# Fitting a minibinder to ribosomal protein bS6

A protein surface that mixes greasy side chains with charged ones poses a chemical problem: a binder must cover the nonpolar parts without stranding a charge or hydrogen-bonding group. This site on small ribosomal subunit protein bS6, from Ignavibacteriota, was such a surface, made of strands flanked by a loop and a helix. All structures and binding outcomes here were computed, and none was measured.

Target sequence: MIKKDYESYIILDGNFEDAQIEEIIKKYEALFKKLNAEVNEIERIGRRRMAYPINKKQNGFYVCFNIVAPAEVIAKVERAYRLDENIMRYLTIYMSKKELEAKSKHLKRKVMMAEAAKIEAEKTEAEKSEPENMESEPETSAELSPGE

Starting binder sequence: QKNFEKMSKKEKKKALKEFKKFAKEIEKENGEMSMHSLVALFFNYIGMDKVTSKNVKKFIKEYKKEQ

Computed backbone of the complex, before any changes:
């Protein structure tokens, strides 16, 4: 069974409420998992007003599933997309090893930058006010490198 | 059925101009994204099918060449 890395992009109706969008995202996450695909990441890109309406709808919500699966699983999920009225557009892209490495480095860099900014803010707040109860629970299992 | 390999030179030039506007609007509303992701979102939006990673890379090179 040969598994490959894919990006599965979909566009949902952007006028759906966030809860409905999440329900659809979880539906397809569950479908991938039921078919024994790995879902490495779900990118909730967000809403965009579209210059060319799709089915008279001007707002789209963009999602990308980062998955590892055999091609047969991709075909089954694309069929499910085609039959689902909530999926306005879909596009699957096969990812080469080089592209995966570049994307992974980009995401890691963004996460590291966000974590550093959060730690800087927490450090400033901790210096202003002493943590009341935290000393009683310090563990080595505590985040070996939470960017402290 | 829209296929990147069958796009004329004129259609590609038009797509590059449309992509510039699309990418600017996406990042304004959703934050900075990689060029790969922006092109993939654009290709999905305009209804491309049978897109390969090579097609995405080629489009990026042509876009940067015009900037």

The binder had 67 residues in three helices. Its first helix lay against target Arg48, its second crossed the strands near target Tyr9, and its third reached target Glu99. Each step mutated the reference, meaning the best design so far, beginning with this one.

## 1. Y45F and K57R

Relative to the reference, Y45F with K57R was predicted to bind about the same, and neither was kept. Binder Phe45 lost the tyrosine's hydrogen bonds to the backbone of target Ala51 and Tyr52 but made wider nonpolar contact, perhaps in compensation. Binder Arg57 preserved the lysine's salt bridge to target Glu99.

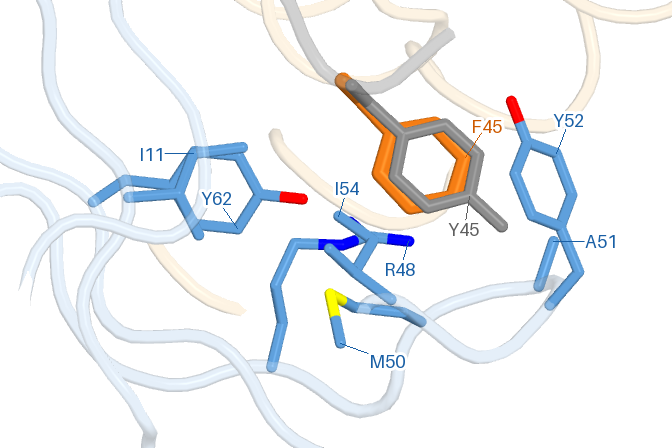
Y45F near target Met50, Ala51 and Tyr52, with the old side chain gray, the new one orange and target residues blue. Throughout, dashed lines are the polar contacts of just the one model drawn; the text counts only contacts that most of the models share.

## 2. K64E

The calculations placed K64E below the reference. Neither residue at this position in the binder's third helix touched the target consistently. The pose shifted and binder Tyr45 lost its backbone hydrogen bond to target Arg89, but no direct contact explained why.

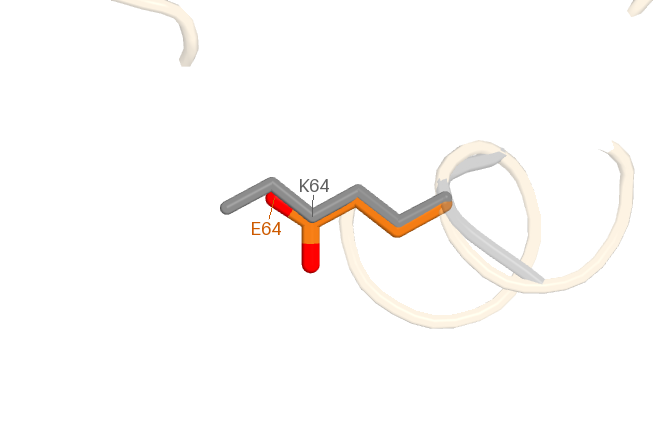
K64E, with the old binder laid onto the new pose and no target residue close enough to draw.

## 3. E29A and Y45M

The binder with E29A and Y45M was a far weaker predicted hit than the reference. It could not be placed reliably, leaving no new contacts to interpret. Binder Glu29 had only grazed the target, whereas Tyr45 had nestled against target Met50 and Tyr52. Losing that ring was a plausible cause, though untested alone.

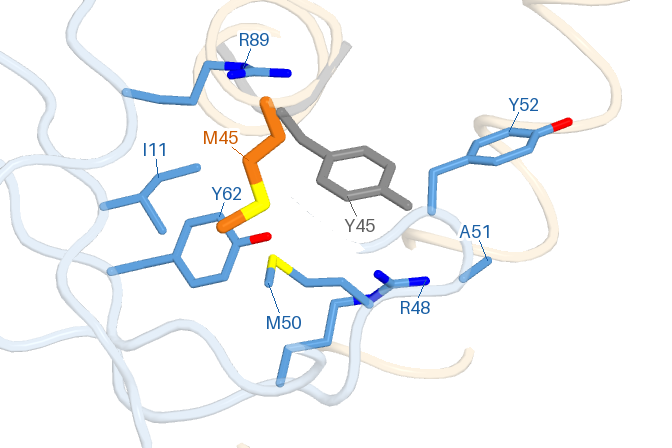
Y45M laid onto the earlier design's pose, near target Met50, Ala51 and Tyr52.

## 4. S37W

After S37W, the binder was expected to show a large loss in affinity. Ser37, on the binder's second helix, had sat at the edge of target Tyr9. The mutant had no trustworthy pose, possibly because an indole could not fit where that helix met the strands.

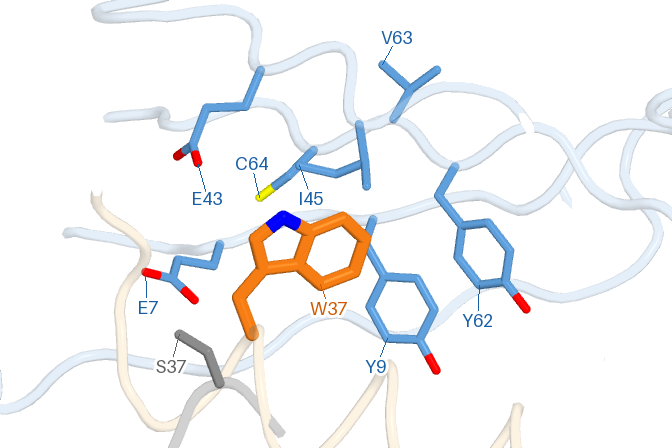
S37W near target Glu7, Tyr9, Ile45 and Tyr62.

## 5. H36E

Predicted affinity decreased following H36E. Binder His36 had hydrogen-bonded to target Glu7 and rested against Met95. In a shifted pose, the glutamate touched target Ile93 and Met95 but brought its negative charge close to Glu7 and Glu99, which probably repelled it.

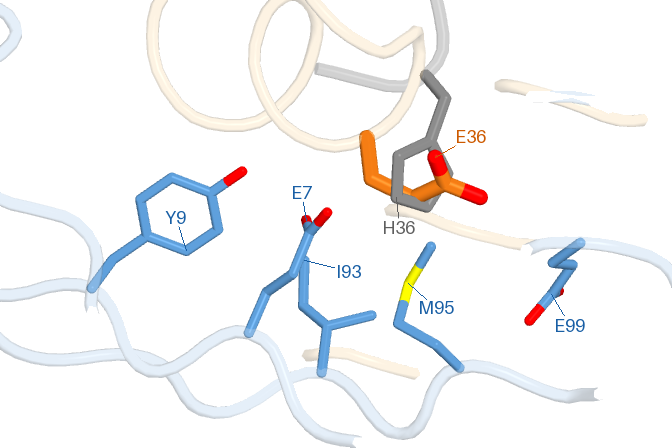
H36E among target Glu7, Ile93, Met95 and Glu99.

## 6. I26L and L41Q

The I26L and L41Q mutant was modelled as binding far less avidly than the reference, with no dependable pose. Binder Ile26 had leaned on target Arg48, and Leu41 on target Tyr9, Ile45 and Tyr62. A polar amide seemed ill suited to the latter patch, although I26L may have contributed.

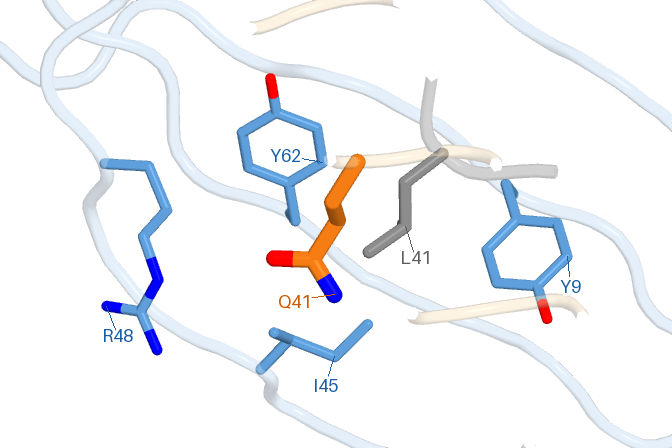
L41Q beside target Tyr9, Ile45 and Tyr62.

## 7. H36F

Relative to the reference, H36F was predicted to bind better, and it was carried forward. Binder Phe36 gave up the hydrogen bond to target Glu7 and settled against Ile93, Met95 and Glu99, a partly nonpolar surface that presumably suited an uncharged ring. The pose also shifted, letting binder Glu32 pair with target Arg109.

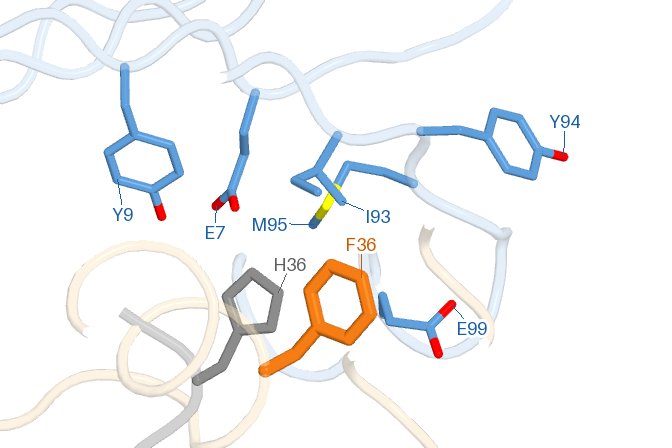
H36F near target Glu7, Ile93, Met95 and Glu99.

## 8. S37T and N44L

Modelling put S37T with N44L far below the new reference. Binder Ser37 now hydrogen-bonded to target Glu7 and, through backbone, to Tyr9; threonine kept neither bond. Binder Leu44 added target Tyr9, Tyr62 and Tyr90 to the asparagine's neighbours, to no net benefit. The threonine's extra methyl may have crowded a close approach, but the two effects were not separated.

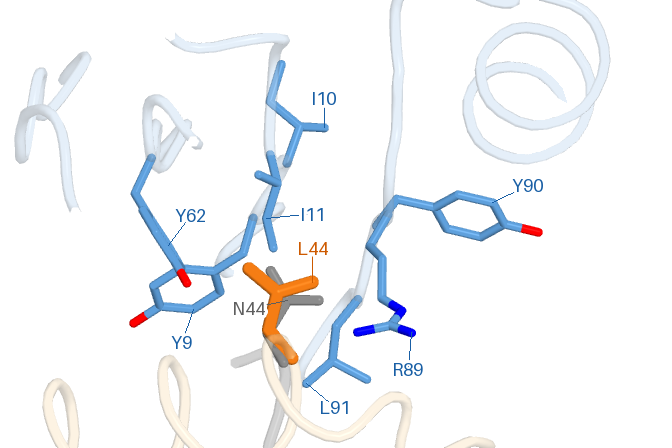
N44L among target Tyr9, Ile11, Tyr90 and Leu91.

## 9. K2N and Y45H

The binder with K2N and Y45H was a far stronger predicted hit, and it became the reference. Binder Lys2 had brushed target Tyr52, while Asn2 made no lasting contact. Binder His45 kept the tyrosine's current contacts with target Met50, Ala51 and Tyr62, lost Arg48, and added a hydrogen bond to Tyr62. A compact polar ring offered the likelier explanation, though neither mutation was tried alone.

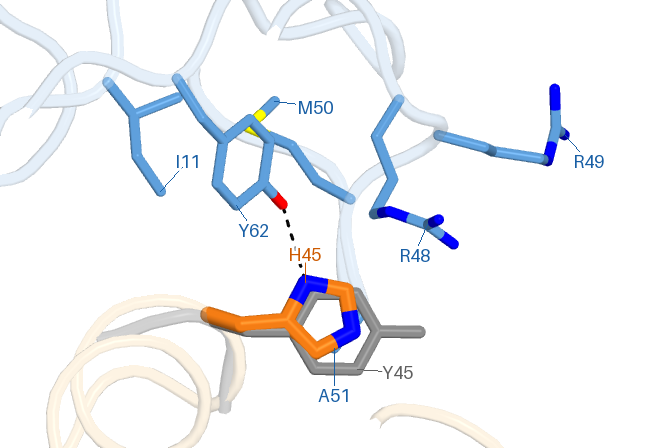
Y45H near target Met50, Ala51 and Tyr62.

## 10. S34Q and F36S

After S34Q and F36S, the model showed a loss in affinity against the reference. In the binder's loop, Gln34 reached further than serine, hydrogen-bonding to the backbone of target Glu99 and touching Lys103. Binder Ser36, however, left target Ile93 and Met95, and the Lys57 salt bridge disappeared. Removing the ring probably outweighed the loop's gains.

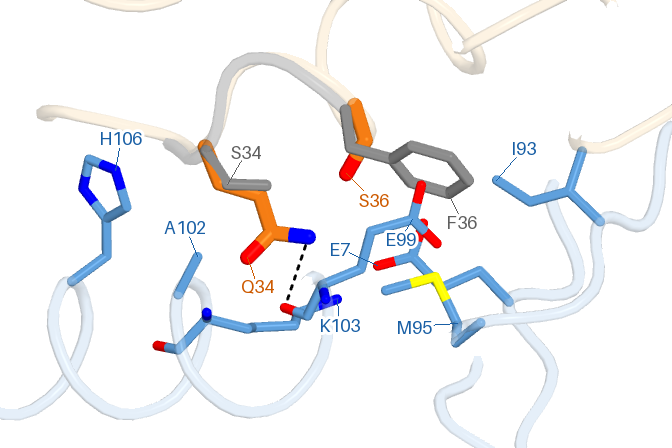
S34Q and F36S near target Ile93, Met95, Glu99 and Lys103.

## 11. L41I and S53K

Computed affinity fell following L41I and S53K. Binder Ile41 kept the leucine's contacts with target Tyr9 and Ile45 and added Tyr62. Binder Lys53 lay against target Tyr94 and Ser96 but lost the serine's hydrogen bond to the Tyr94 backbone. Binder Ser37's hydrogen bonds vanished too, so either mutation may have disturbed the seating.

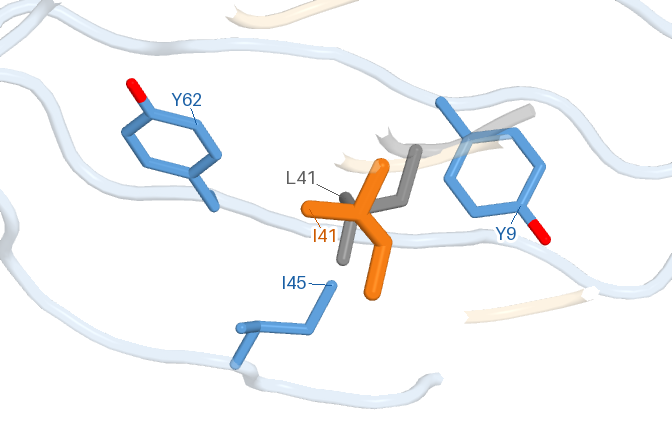
L41I beside target Tyr9, Ile45 and Tyr62.

## 12. I26V and L41M

The I26V and L41M mutant was expected to bind much as the reference did, and it was not retained. The shorter binder Val26 loosened its hold on target Arg48, while Met41 covered target Tyr9 and Ile45 as leucine had. That patch apparently accepted a flexible hydrophobic substitute.

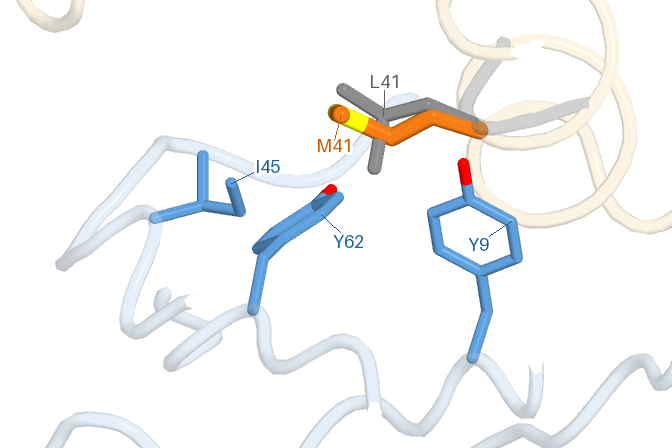
L41M beside target Tyr9, Ile45 and Tyr62.

## 13. F36Y

Relative to the reference, F36Y was predicted to bind about equally, so phenylalanine stayed. Binder Tyr36 held the same contacts with target Ile93, Met95 and Glu99 and added a hydrogen bond to the Tyr94 backbone. That bond may only have repaid the cost of taking the hydroxyl out of water.

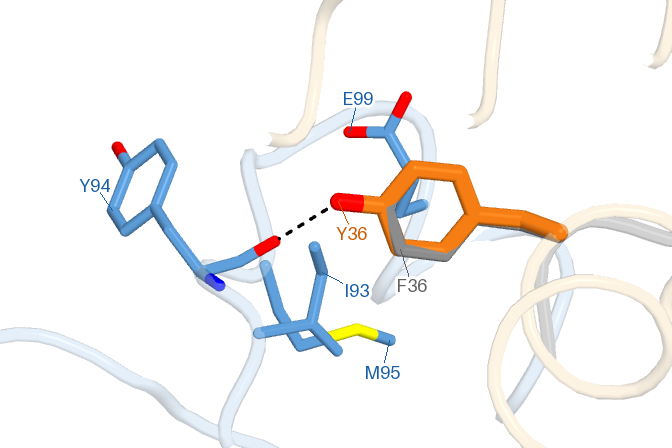
F36Y near target Ile93, Tyr94, Met95 and Glu99.

## 14. K57D

The predictions set K57D far below the reference. Binder Lys57's salt bridge with target Glu99 gave way to neighbouring negative charges, and binder Ser53 and Val56 let go of target Tyr94 and Ile93. Repulsion probably loosened the third helix, consistent with the earlier tolerance of arginine.

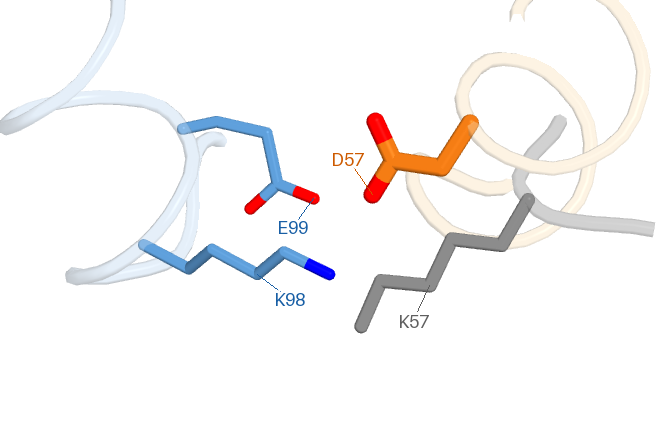
K57D near target Lys98 and Glu99.

## 15. I26W and N44W

The binder with I26W and N44W was a much weaker hit than the reference in the model. It adopted a different pose, with binder residue 26 moving from target Arg48 to Tyr9. Binder Trp44 touched more of the strands than asparagine had and hydrogen-bonded to target Arg89 and Tyr90. One or both indoles were probably too bulky for the earlier arrangement.

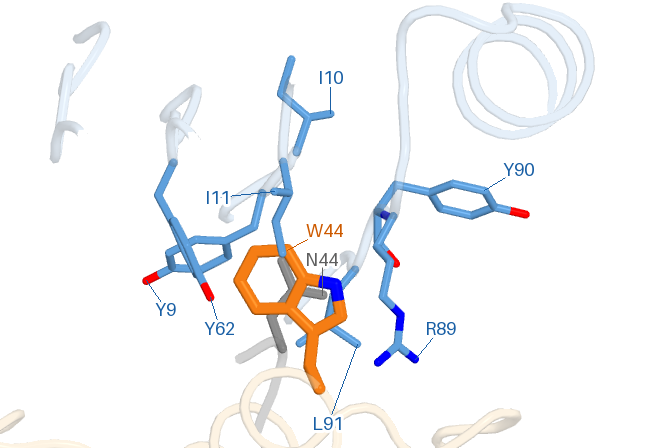
N44W among target Tyr9, Ile11, Arg89 and Tyr90.

## 16. F36N

After F36N, a large loss in affinity was predicted. Binder Asn36 kept contact with target Glu99 but not Ile93 or Met95, and binder Val56 also left Ile93. As with serine, a small polar group seemed unable to replace the ring's cover of this patch.

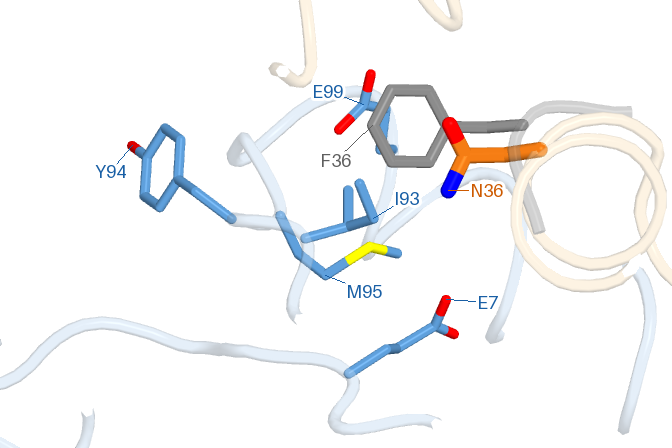
F36N near target Ile93, Met95 and Glu99.

## 17. N44S

Modelled affinity decreased following N44S. Binder Asn44 had fitted among target Tyr9, Ile11, Tyr90 and Leu91, whereas serine reached only Leu91 and probably left the space underfilled. Since leucine and tryptophan had also fared badly, albeit with accompanying mutations, size alone seemed an insufficient explanation.

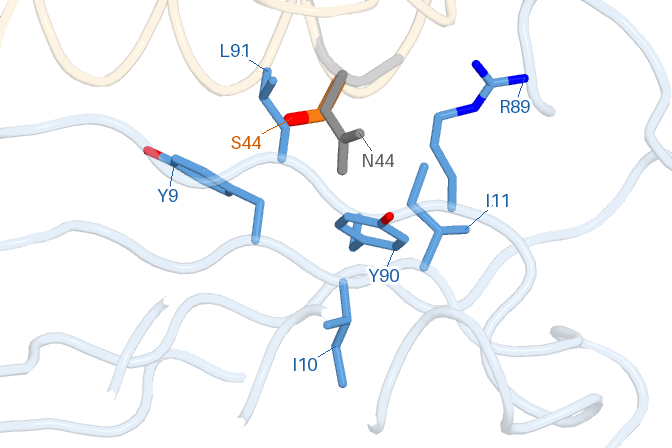
N44S near target Tyr9, Ile11, Tyr90 and Leu91.

## 18. E32K and M33L

The E32K and M33L mutant was predicted to bind far less avidly than the reference. Binder Lys32 traded the glutamate's salt bridge with target Arg109 for a backbone hydrogen bond to His106, and binder Ser37 lost its hydrogen bonds. Binder Leu33, like methionine, only skimmed target His106, making charge reversal beside a basic helix the likelier cause.

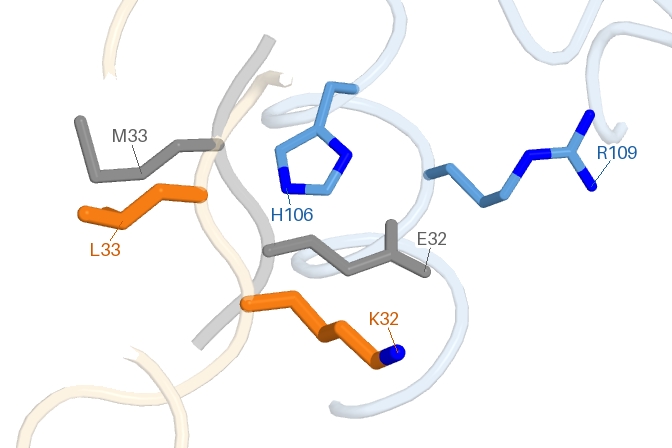
E32K and M33L near target His106 and Arg109.

## What this target wants

The best design came from step 9 and carried K2N, H36F and Y45H. It had a confidently modelled interface and was predicted to bind far better than the start.

Final binder sequence: QNNFEKMSKKEKKKALKEFKKFAKEIEKENGEMSMFSLVALFFNHIGMDKVTSKNVKKFIKEYKKEQ

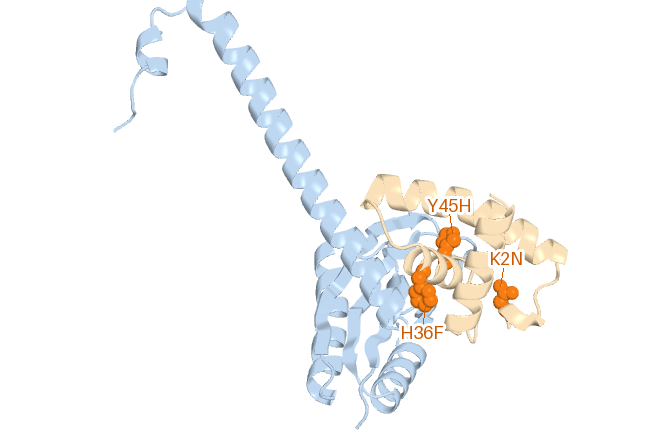
The final complex, with the target pale blue, the binder pale orange and side chains differing from the start as orange spheres.

The predictions favored a closely fitted second helix. At binder position 36 they preferred phenylalanine or tyrosine over target Ile93 and Met95, and disfavored acidic or small polar residues. They favored a small serine at 37 bonding to target Glu7, leucine or methionine at 41 against target Tyr9 and Ile45, and asparagine at 44. At 45 they favored a ring, with histidine bonding to target Tyr62 in the best design, although that gain came together with K2N.

Around this core, the predictions favored complementary charge: a base at binder position 57 for target Glu99 and, less certainly, an acid at 32 for target Arg109. Binder Glu25 and Glu29 also paired with target Arg48, and Asp49 with Arg89, though these pairs were not tested individually. The changes to avoid were like charges facing each other, tryptophan in tight positions, and substitutions that added contacts at the expense of the surrounding fit.